The target is a DUF6292 domain-containing protein from Kutzneria.

Target sequence: MNVDPDSLTARGLANYVVSVAAALRVPGHAVHHEVSELSSAYLALHRRSPVFPEMDLMLLWDERHGWSVALETAPADDPVVLAYLGGDVLAEADEVHRFVEDVIAGRCPGQPEAPTPLDHDQIEELVWRLAARAEDGLAA

Starting antibody Fv, numbered sequentially along each chain: VH: QVQLQESGPGLVKPSQTLSLTCSFSGFSLSTSDVRAGWIRQPSGKGLEWLAHIKSNNKKYYNPSLKSRLTISKDTSKNQVSLKITSVTAADTAVYFCAHTGHYSNGYYYWGQGTLVTVSS VL: DIQMTQSTSSLSASVGDRVTITCRASQSINGRLNWYQQKPGKAVKLLIYYTLLFRSGVPSRFSGSGSGTDYTLTISSLQQEDFATYFCQQTYSYSFTFGQGTKLEIK

Here is the predicted structure of the unmutated complex.
Amino acid sequence: MNVDPDSLTARGLANYVVSVAAALRVPGHAVHHEVSELSSAYLALHRRSPVFPEMDLMLLWDERHGWSVALETAPADDPVVLAYLGGDVLAEADEVHRFVEDVIAGRCPGQPEAPTPLDHDQIEELVWRLAARAEDGLAA
Amino acid sequence: QVQLQESGPGLVKPSQTLSLTCSFSGFSLSTSDVRAGWIRQPSGKGLEWLAHIKSNNKKYYNPSLKSRLTISKDTSKNQVSLKITSVTAADTAVYFCAHTGHYSNGYYYWGQGTLVTVSS
Amino acid sequence: DIQMTQSTSSLSASVGDRVTITCRASQSINGRLNWYQQKPGKAVKLLIYYTLLFRSGVPSRFSGSGSGTDYTLTISSLQQEDFATYFCQQTYSYSFTFGQGTKLEIK
Repeated sequence: MNVDPDSLTARGLANYVVSVAAALRVPGHAVHHEVSELSSAYLALHRRSPVFPEMDLMLLWDERHGWSVALETAPADDPVVLAYLGGDVLAEADEVHRFVEDVIAGRCPGQPEAPTPLDHDQIEELVWRLAARAEDGLAA
Repeated sequence: QVQLQESGPGLVKPSQTLSLTCSFSGFSLSTSDVRAGWIRQPSGKGLEWLAHIKSNNKKYYNPSLKSRLTISKDTSKNQVSLKITSVTAADTAVYFCAHTGHYSNGYYYWGQGTLVTVSS
Repeated sequence: DIQMTQSTSSLSASVGDRVTITCRASQSINGRLNWYQQKPGKAVKLLIYYTLLFRSGVPSRFSGSGSGTDYTLTISSLQQEDFATYFCQQTYSYSFTFGQGTKLEIK
């Protein structure tokens, strides 16, 4: 999405990512997000699946595909995705938490394929949905 | 549904350039993260990986064929293309295009393939 | 360039058999190994990626294992629809090379 970094939409994304990190008890230094042409977020989970016991997991988000759990790979390498959550790209924080816990338990939640990416009209709707979240982080 | 369809010349004479096109439907290359490749299969033989293009336009080629191969994408036509220069009879094969979806974790979607015969 | 070797080009089996297909890489590929199924006149299908992860809709009788240079595809109870040619592929380095294929035939 092409929005001003000081916009309500950009604040809304930051607030949403923080709410998900809080639900997962991921500390702020392990959370990163970027507002850009393809906005994204990264959470270092410091946890592992029994399927890949030697690799840490990361939680990824982007505006077109939503949430996924992947193996930690070098920044230059494509992630190895274990599962995509699917459904709403702004899934509730509790839903994301359950999804992550299922992967860590060695279950097969969500779906293995990437969801159909959001189209232009859906991204325009996402911009408004994120703008509406700009006030949530100010409640404290 | 994501679908891929190869289009090619059928017959090509030796020394000419073979041009192949893969048309995508079910999503738009202008708004989607494309990661696509070309694979060929000579009659009665295995699969040979030829080339791959990533969403950031990075391109990768089979090193034994690299000087002859060009992969490209055209988002306005929703297409990925492959060119093979200076063809010989060894280039006779069924040519497949394939797409990994979001990341390059495996070719999830394949076309049905198009036969190209190199013959005088 | 990483060579992928499927030492068995053809394998005969009966419905209900347990079948194992092997694939060896010329160097360690750190689990970046895919399995594909090809039937005559049909599109190639991805079954397994990254050694043991499944595409949606792949029957549970398929499984993958391995590490380093040695990988296997196992079909626990062979069904009629499983008679096909199976290819491994590495995606560790750019020439995403395939093995030669193993044709699984009715005994």

All structures and binding changes described here are computed predictions, not experimental observations.

## Round 1: VH H102, VL Y92

The VH H102→K/VL Y92→R variant's predicted engagement with the target fades sharply relative to the starting design, the initial baseline. VH H102, in CDR-H3, hydrogen-bonds to target D62 and Y84 and rests against H65 and Y84, while VL Y92, in CDR-L3, has no lasting contact. The variant cannot be placed reliably, so neither substitution can be singled out.

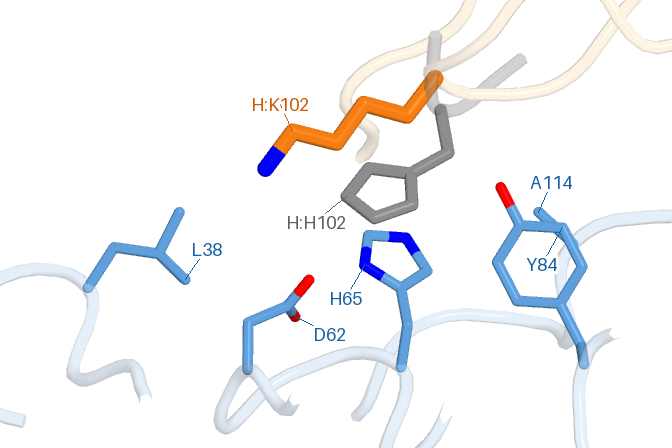
VH H102→K near target D62, H65 and Y84, with the old side chain gray, the new one orange and target residues blue. Only one of the repeated predictions is pictured each time, with dashes for its possible hydrogen bonds; the text counts only contacts that most of the models share.

## Round 2: VH N105, VL L52

For VH N105→P/VL L52→R, the model expects binding to fall steeply. In the baseline, VH N105 in CDR-H3 hydrogen-bonds to the target's P79 backbone, and VL L52 in CDR-L2 lies against target V51 and F52. No dependable pose emerges to show what replaces these contacts.

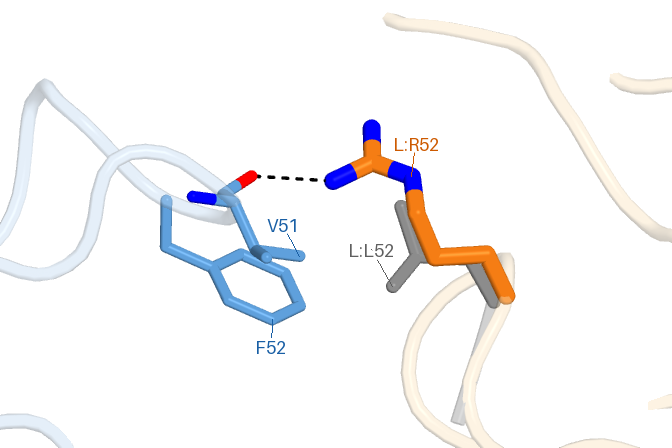
VL L52→R beside target V51 and F52.

## Round 3: VH Y108

Here VH Y108→F greatly raises predicted binding and becomes the baseline. This CDR-H3 ring gives up its hydrogen bond to the target's P112 backbone but stays against E113, which VL R55 now also contacts. Only a hydroxyl is removed, so perhaps burying it costs more than its bond repays.

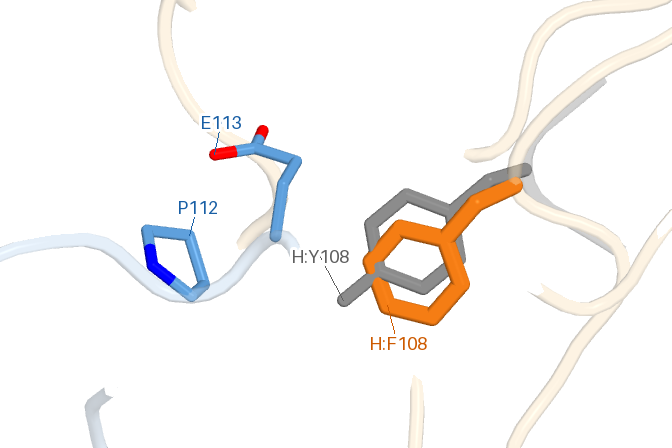
VH Y108→F beside target P112 and E113.

## Round 4: VH F108, VL S56

One would expect VH F108→W/VL S56→Y to bind far more weakly than the baseline. Tryptophan reaches target P112 as well as E113. In CDR-L2, tyrosine keeps serine's contact with P112 but loses its hydrogen bonds to E113, and VL Y49 parts from P112. The larger rings may crowd this target loop.

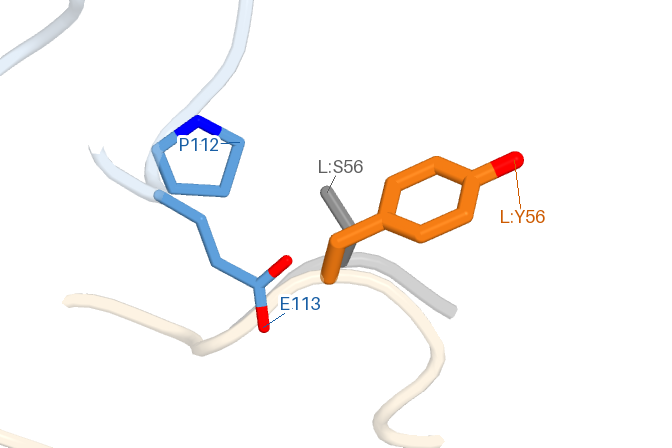
VL S56→Y beside target P112 and E113.

## Round 5: VH S30, VH F108

The VH S30→K/VH F108→K variant's engagement is predicted to fade markedly. VH S30, in CDR-H1, has no stable contact to lose, whereas VH F108 leans on target E113. Lysine may be a poor replacement for that ring despite the nearby negative charge, but the pose is too uncertain to tell.

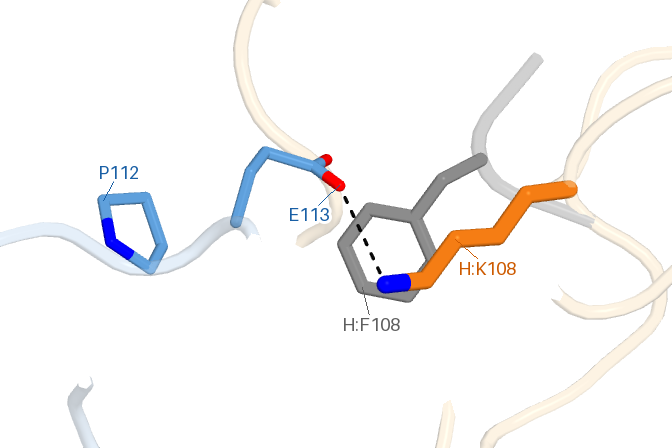
VH F108→K near target P112 and E113.

## Round 6: VL Y49, VL R55

For VL Y49→P/VL R55→F, the model expects a large drop in binding. Framework residue VL Y49 hydrogen-bonds to the target's V81 backbone and touches P112, while VL R55 in CDR-L2 forms a salt bridge with target E113. The variant has no reliable pose, but neither new side chain could supply those polar interactions.

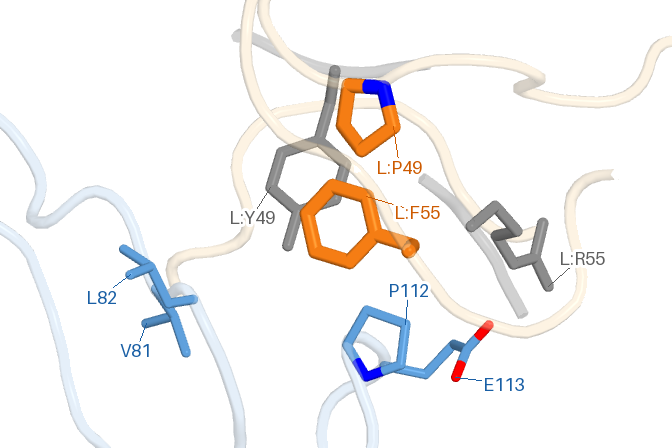
VL Y49→P/VL R55→F, overlaid on the baseline pose, near target V81, P112 and E113.

## Round 7: VH N105

Here VH N105→I lowers predicted binding. The hydrogen bond to the target's P79 backbone disappears, and isoleucine only grazes D78, P79 and V81. This stretch of target loop appears to suit a polar amide better than a branched hydrocarbon.

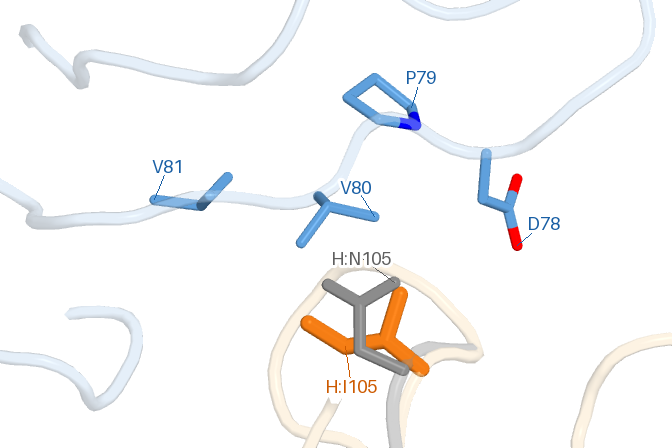
VH N105→I beside target D78, P79 and V81.

## Round 8: VH N105

One would expect VH N105→P to bind much more weakly than the baseline. Proline loses the bond to target P79 and merely brushes V81. Backbone-mediated hydrogen bonds from VH S104 and VL R32 to target D78, and from VL Y49 to target V81, also go. New contacts, including a salt bridge from VH K54 to target D78, do not compensate. Proline's rigidity probably reshapes CDR-H3, which could also account for round 2.

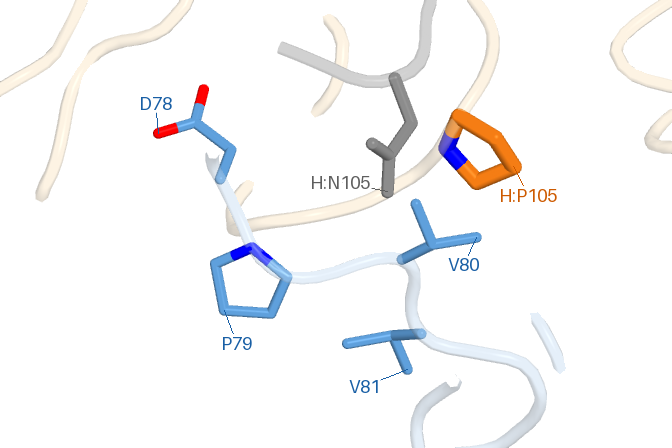
VH N105→P beside target D78, P79 and V81.

## Round 9: VH G26, VL L52

The VH G26→R/VL L52→R variant's modelled engagement intensifies, and both substitutions join the baseline. VL R52 keeps leucine's contact with target F52 and adds a salt bridge to E54, while VH H102 gains a hydrogen bond to target H65. In CDR-H1, VH R26 only skims target T116, as glycine does. The salt bridge is a plausible cause, though neither substitution is tested alone.

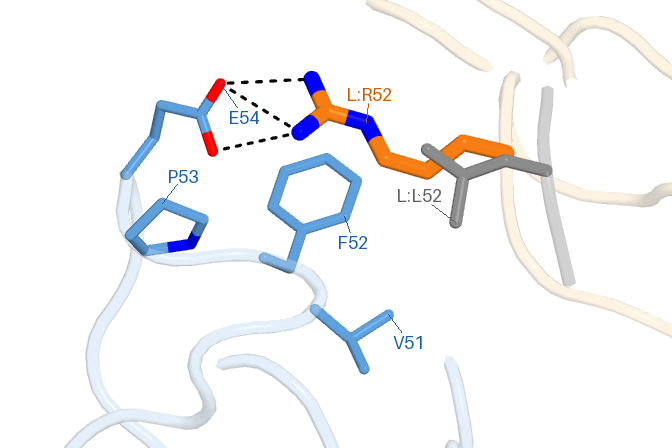
VL L52→R near target F52 and E54.

## Round 10: VL Y49, VL R55

For VL Y49→T/VL R55→T, the model expects binding to fall sharply. VL T49 loses the contacts with target V81 and P112, and VL T55 trades the E113 salt bridge for a glancing touch on P112. Other links vanish too, including VH N105 to target P79 and VL R52 to target E54. The threonines seem too short to reach their partners.

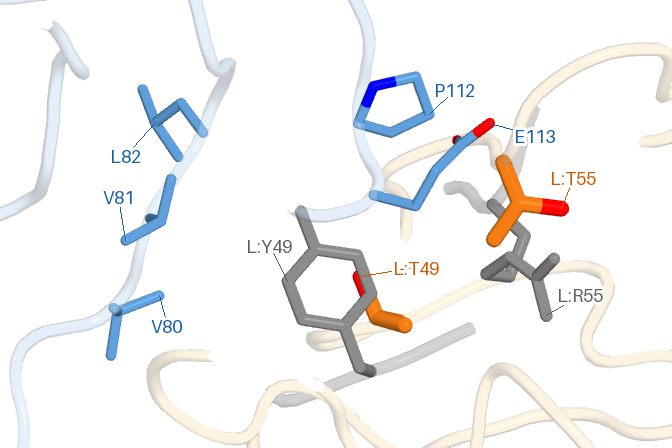
VL Y49→T/VL R55→T near target V81, P112 and E113.

## Round 11: VH H102

Here VH H102→P keeps predicted binding about steady, and the baseline retains histidine. Proline forfeits the hydrogen bonds to target D62, H65 and Y84 but nestles against H65 and A114. Either those bonds add little net benefit, or the new packing offsets their loss.

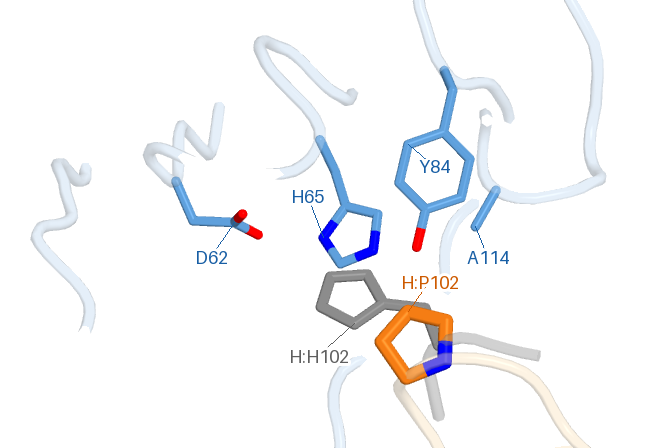
VH H102→P among target D62, H65, Y84 and A114.

## Round 12: VH R35, VL S56

One would expect VH R35→Y/VL S56→H to bind more weakly than the baseline. In CDR-H1, tyrosine reduces a salt bridge with target D78 to a faint contact, although VH S104 gains a hydrogen bond there. VL H56 preserves the packing against target P112 and the backbone bond to E113, but not serine's side-chain bond. Either polar loss could matter.

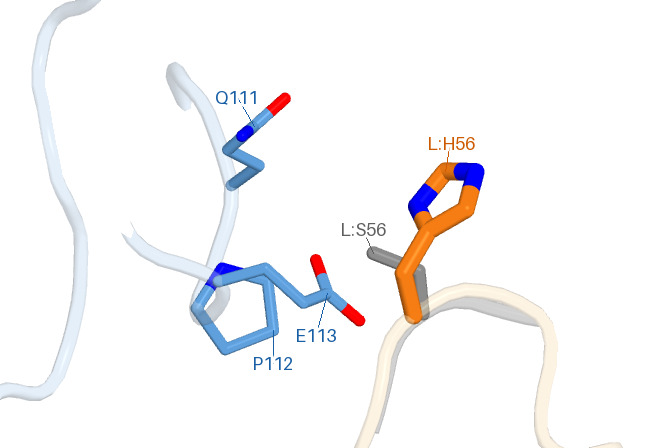
VL S56→H beside target Q111, P112 and E113.

## Round 13: VH H102, VL R32

The VH H102→K/VL R32→Y variant's computed engagement fades greatly. Lysine swaps histidine's contacts for a salt bridge with target D62. In CDR-L1, tyrosine maintains arginine's hydrogen bond to the target's D78 backbone and adds packing against V80. Since proline is tolerated at VH 102, lost hydrogen bonds alone seem insufficient as an explanation. Lysine may fit poorly, but as in round 1 it is not isolated.

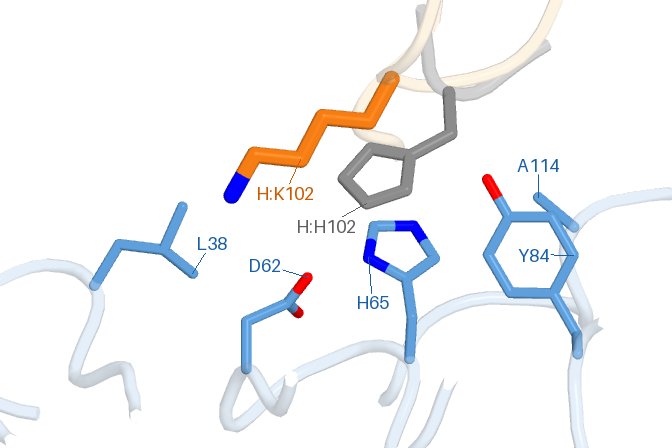
VH H102→K among target D62, H65 and Y84.

## Round 14: VH Y103

For VH Y103→F, the model expects binding to hold roughly level, and the baseline is unchanged. Either ring at this CDR-H3 position sits against target D78, P79 and V81, suggesting that the hydroxyl is dispensable.

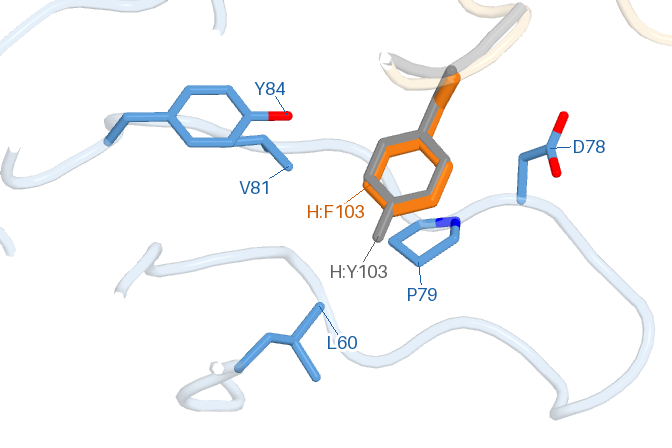
VH Y103→F beside target D78, P79 and V81.

## Round 15: VH N105, VL Y49

Here VH N105→F/VL Y49→M severely lowers predicted binding. The baseline residues hydrogen-bond to the target backbone at P79 and V81, respectively. Nonpolar replacements presumably sacrifice those bonds, though there is no trustworthy pose to confirm it.

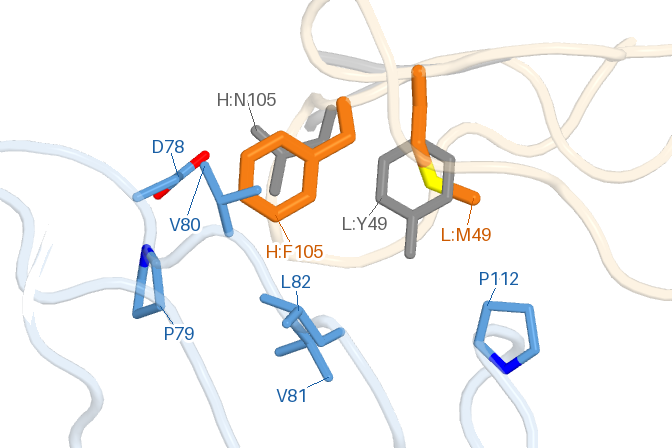
VH N105→F/VL Y49→M, overlaid on the baseline pose, near target P79, V81 and P112.

## Round 16: VH Y103, VL Y50

One would expect VH Y103→N/VL Y50→V to bind far less tightly than the baseline. VH Y103 covers target D78, P79 and V81, and VL Y50 in CDR-L2 covers the target's hydrophobic F52, L71 and V80. Smaller side chains may leave these surfaces poorly packed, but the variant's placement is unresolved.

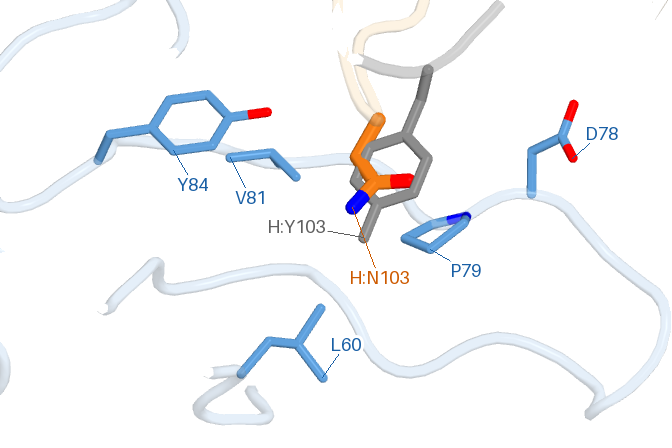
VH Y103→N near target D78, P79 and V81.

## Final design and target preferences

The best design comes from round 9, carries VH G26→R/VH Y108→F/VL L52→R, and is predicted to bind far better than the start.

Final sequences: VH: QVQLQESGPGLVKPSQTLSLTCSFSRFSLSTSDVRAGWIRQPSGKGLEWLAHIKSNNKKYYNPSLKSRLTISKDTSKNQVSLKITSVTAADTAVYFCAHTGHYSNGYFYWGQGTLVTVSS VL: DIQMTQSTSSLSASVGDRVTITCRASQSINGRLNWYQQKPGKAVKLLIYYTRLFRSGVPSRFSGSGSGTDYTLTISSLQQEDFATYFCQQTYSYSFTFGQGTKLEIK

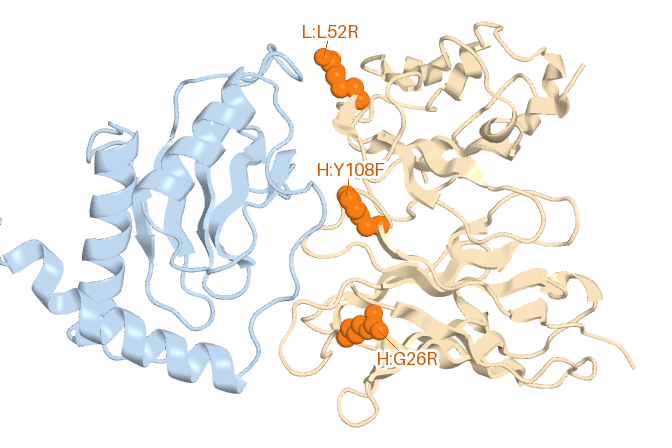
The final complex, with the target pale blue, the binder pale orange and side chains that differ from the start as orange spheres.

Along the target's D78–V81 loop, the predictions favor polar partners for the backbone, most clearly VH N105 and probably VL Y49, with VH R35 opposite D78. Aromatic packing comes from VL Y50 and from either tyrosine or phenylalanine at VH 103.

At target P112 and E113, they favor phenylalanine at VH 108, the clearest single gain, alongside the long, charged VL R55 and the small, polar VL S56. Arginine at VL 52 appears to suit target F52 and E54, and VH 102 accepts histidine or proline.

The predictions argue against isoleucine or proline at VH 105. On the less direct evidence of paired substitutions, they also discourage lysine at VH 102 or VH 108, extra bulk around target P112, shrinking the interface aromatics, and removing the arginines that form salt bridges with target D78 and E113.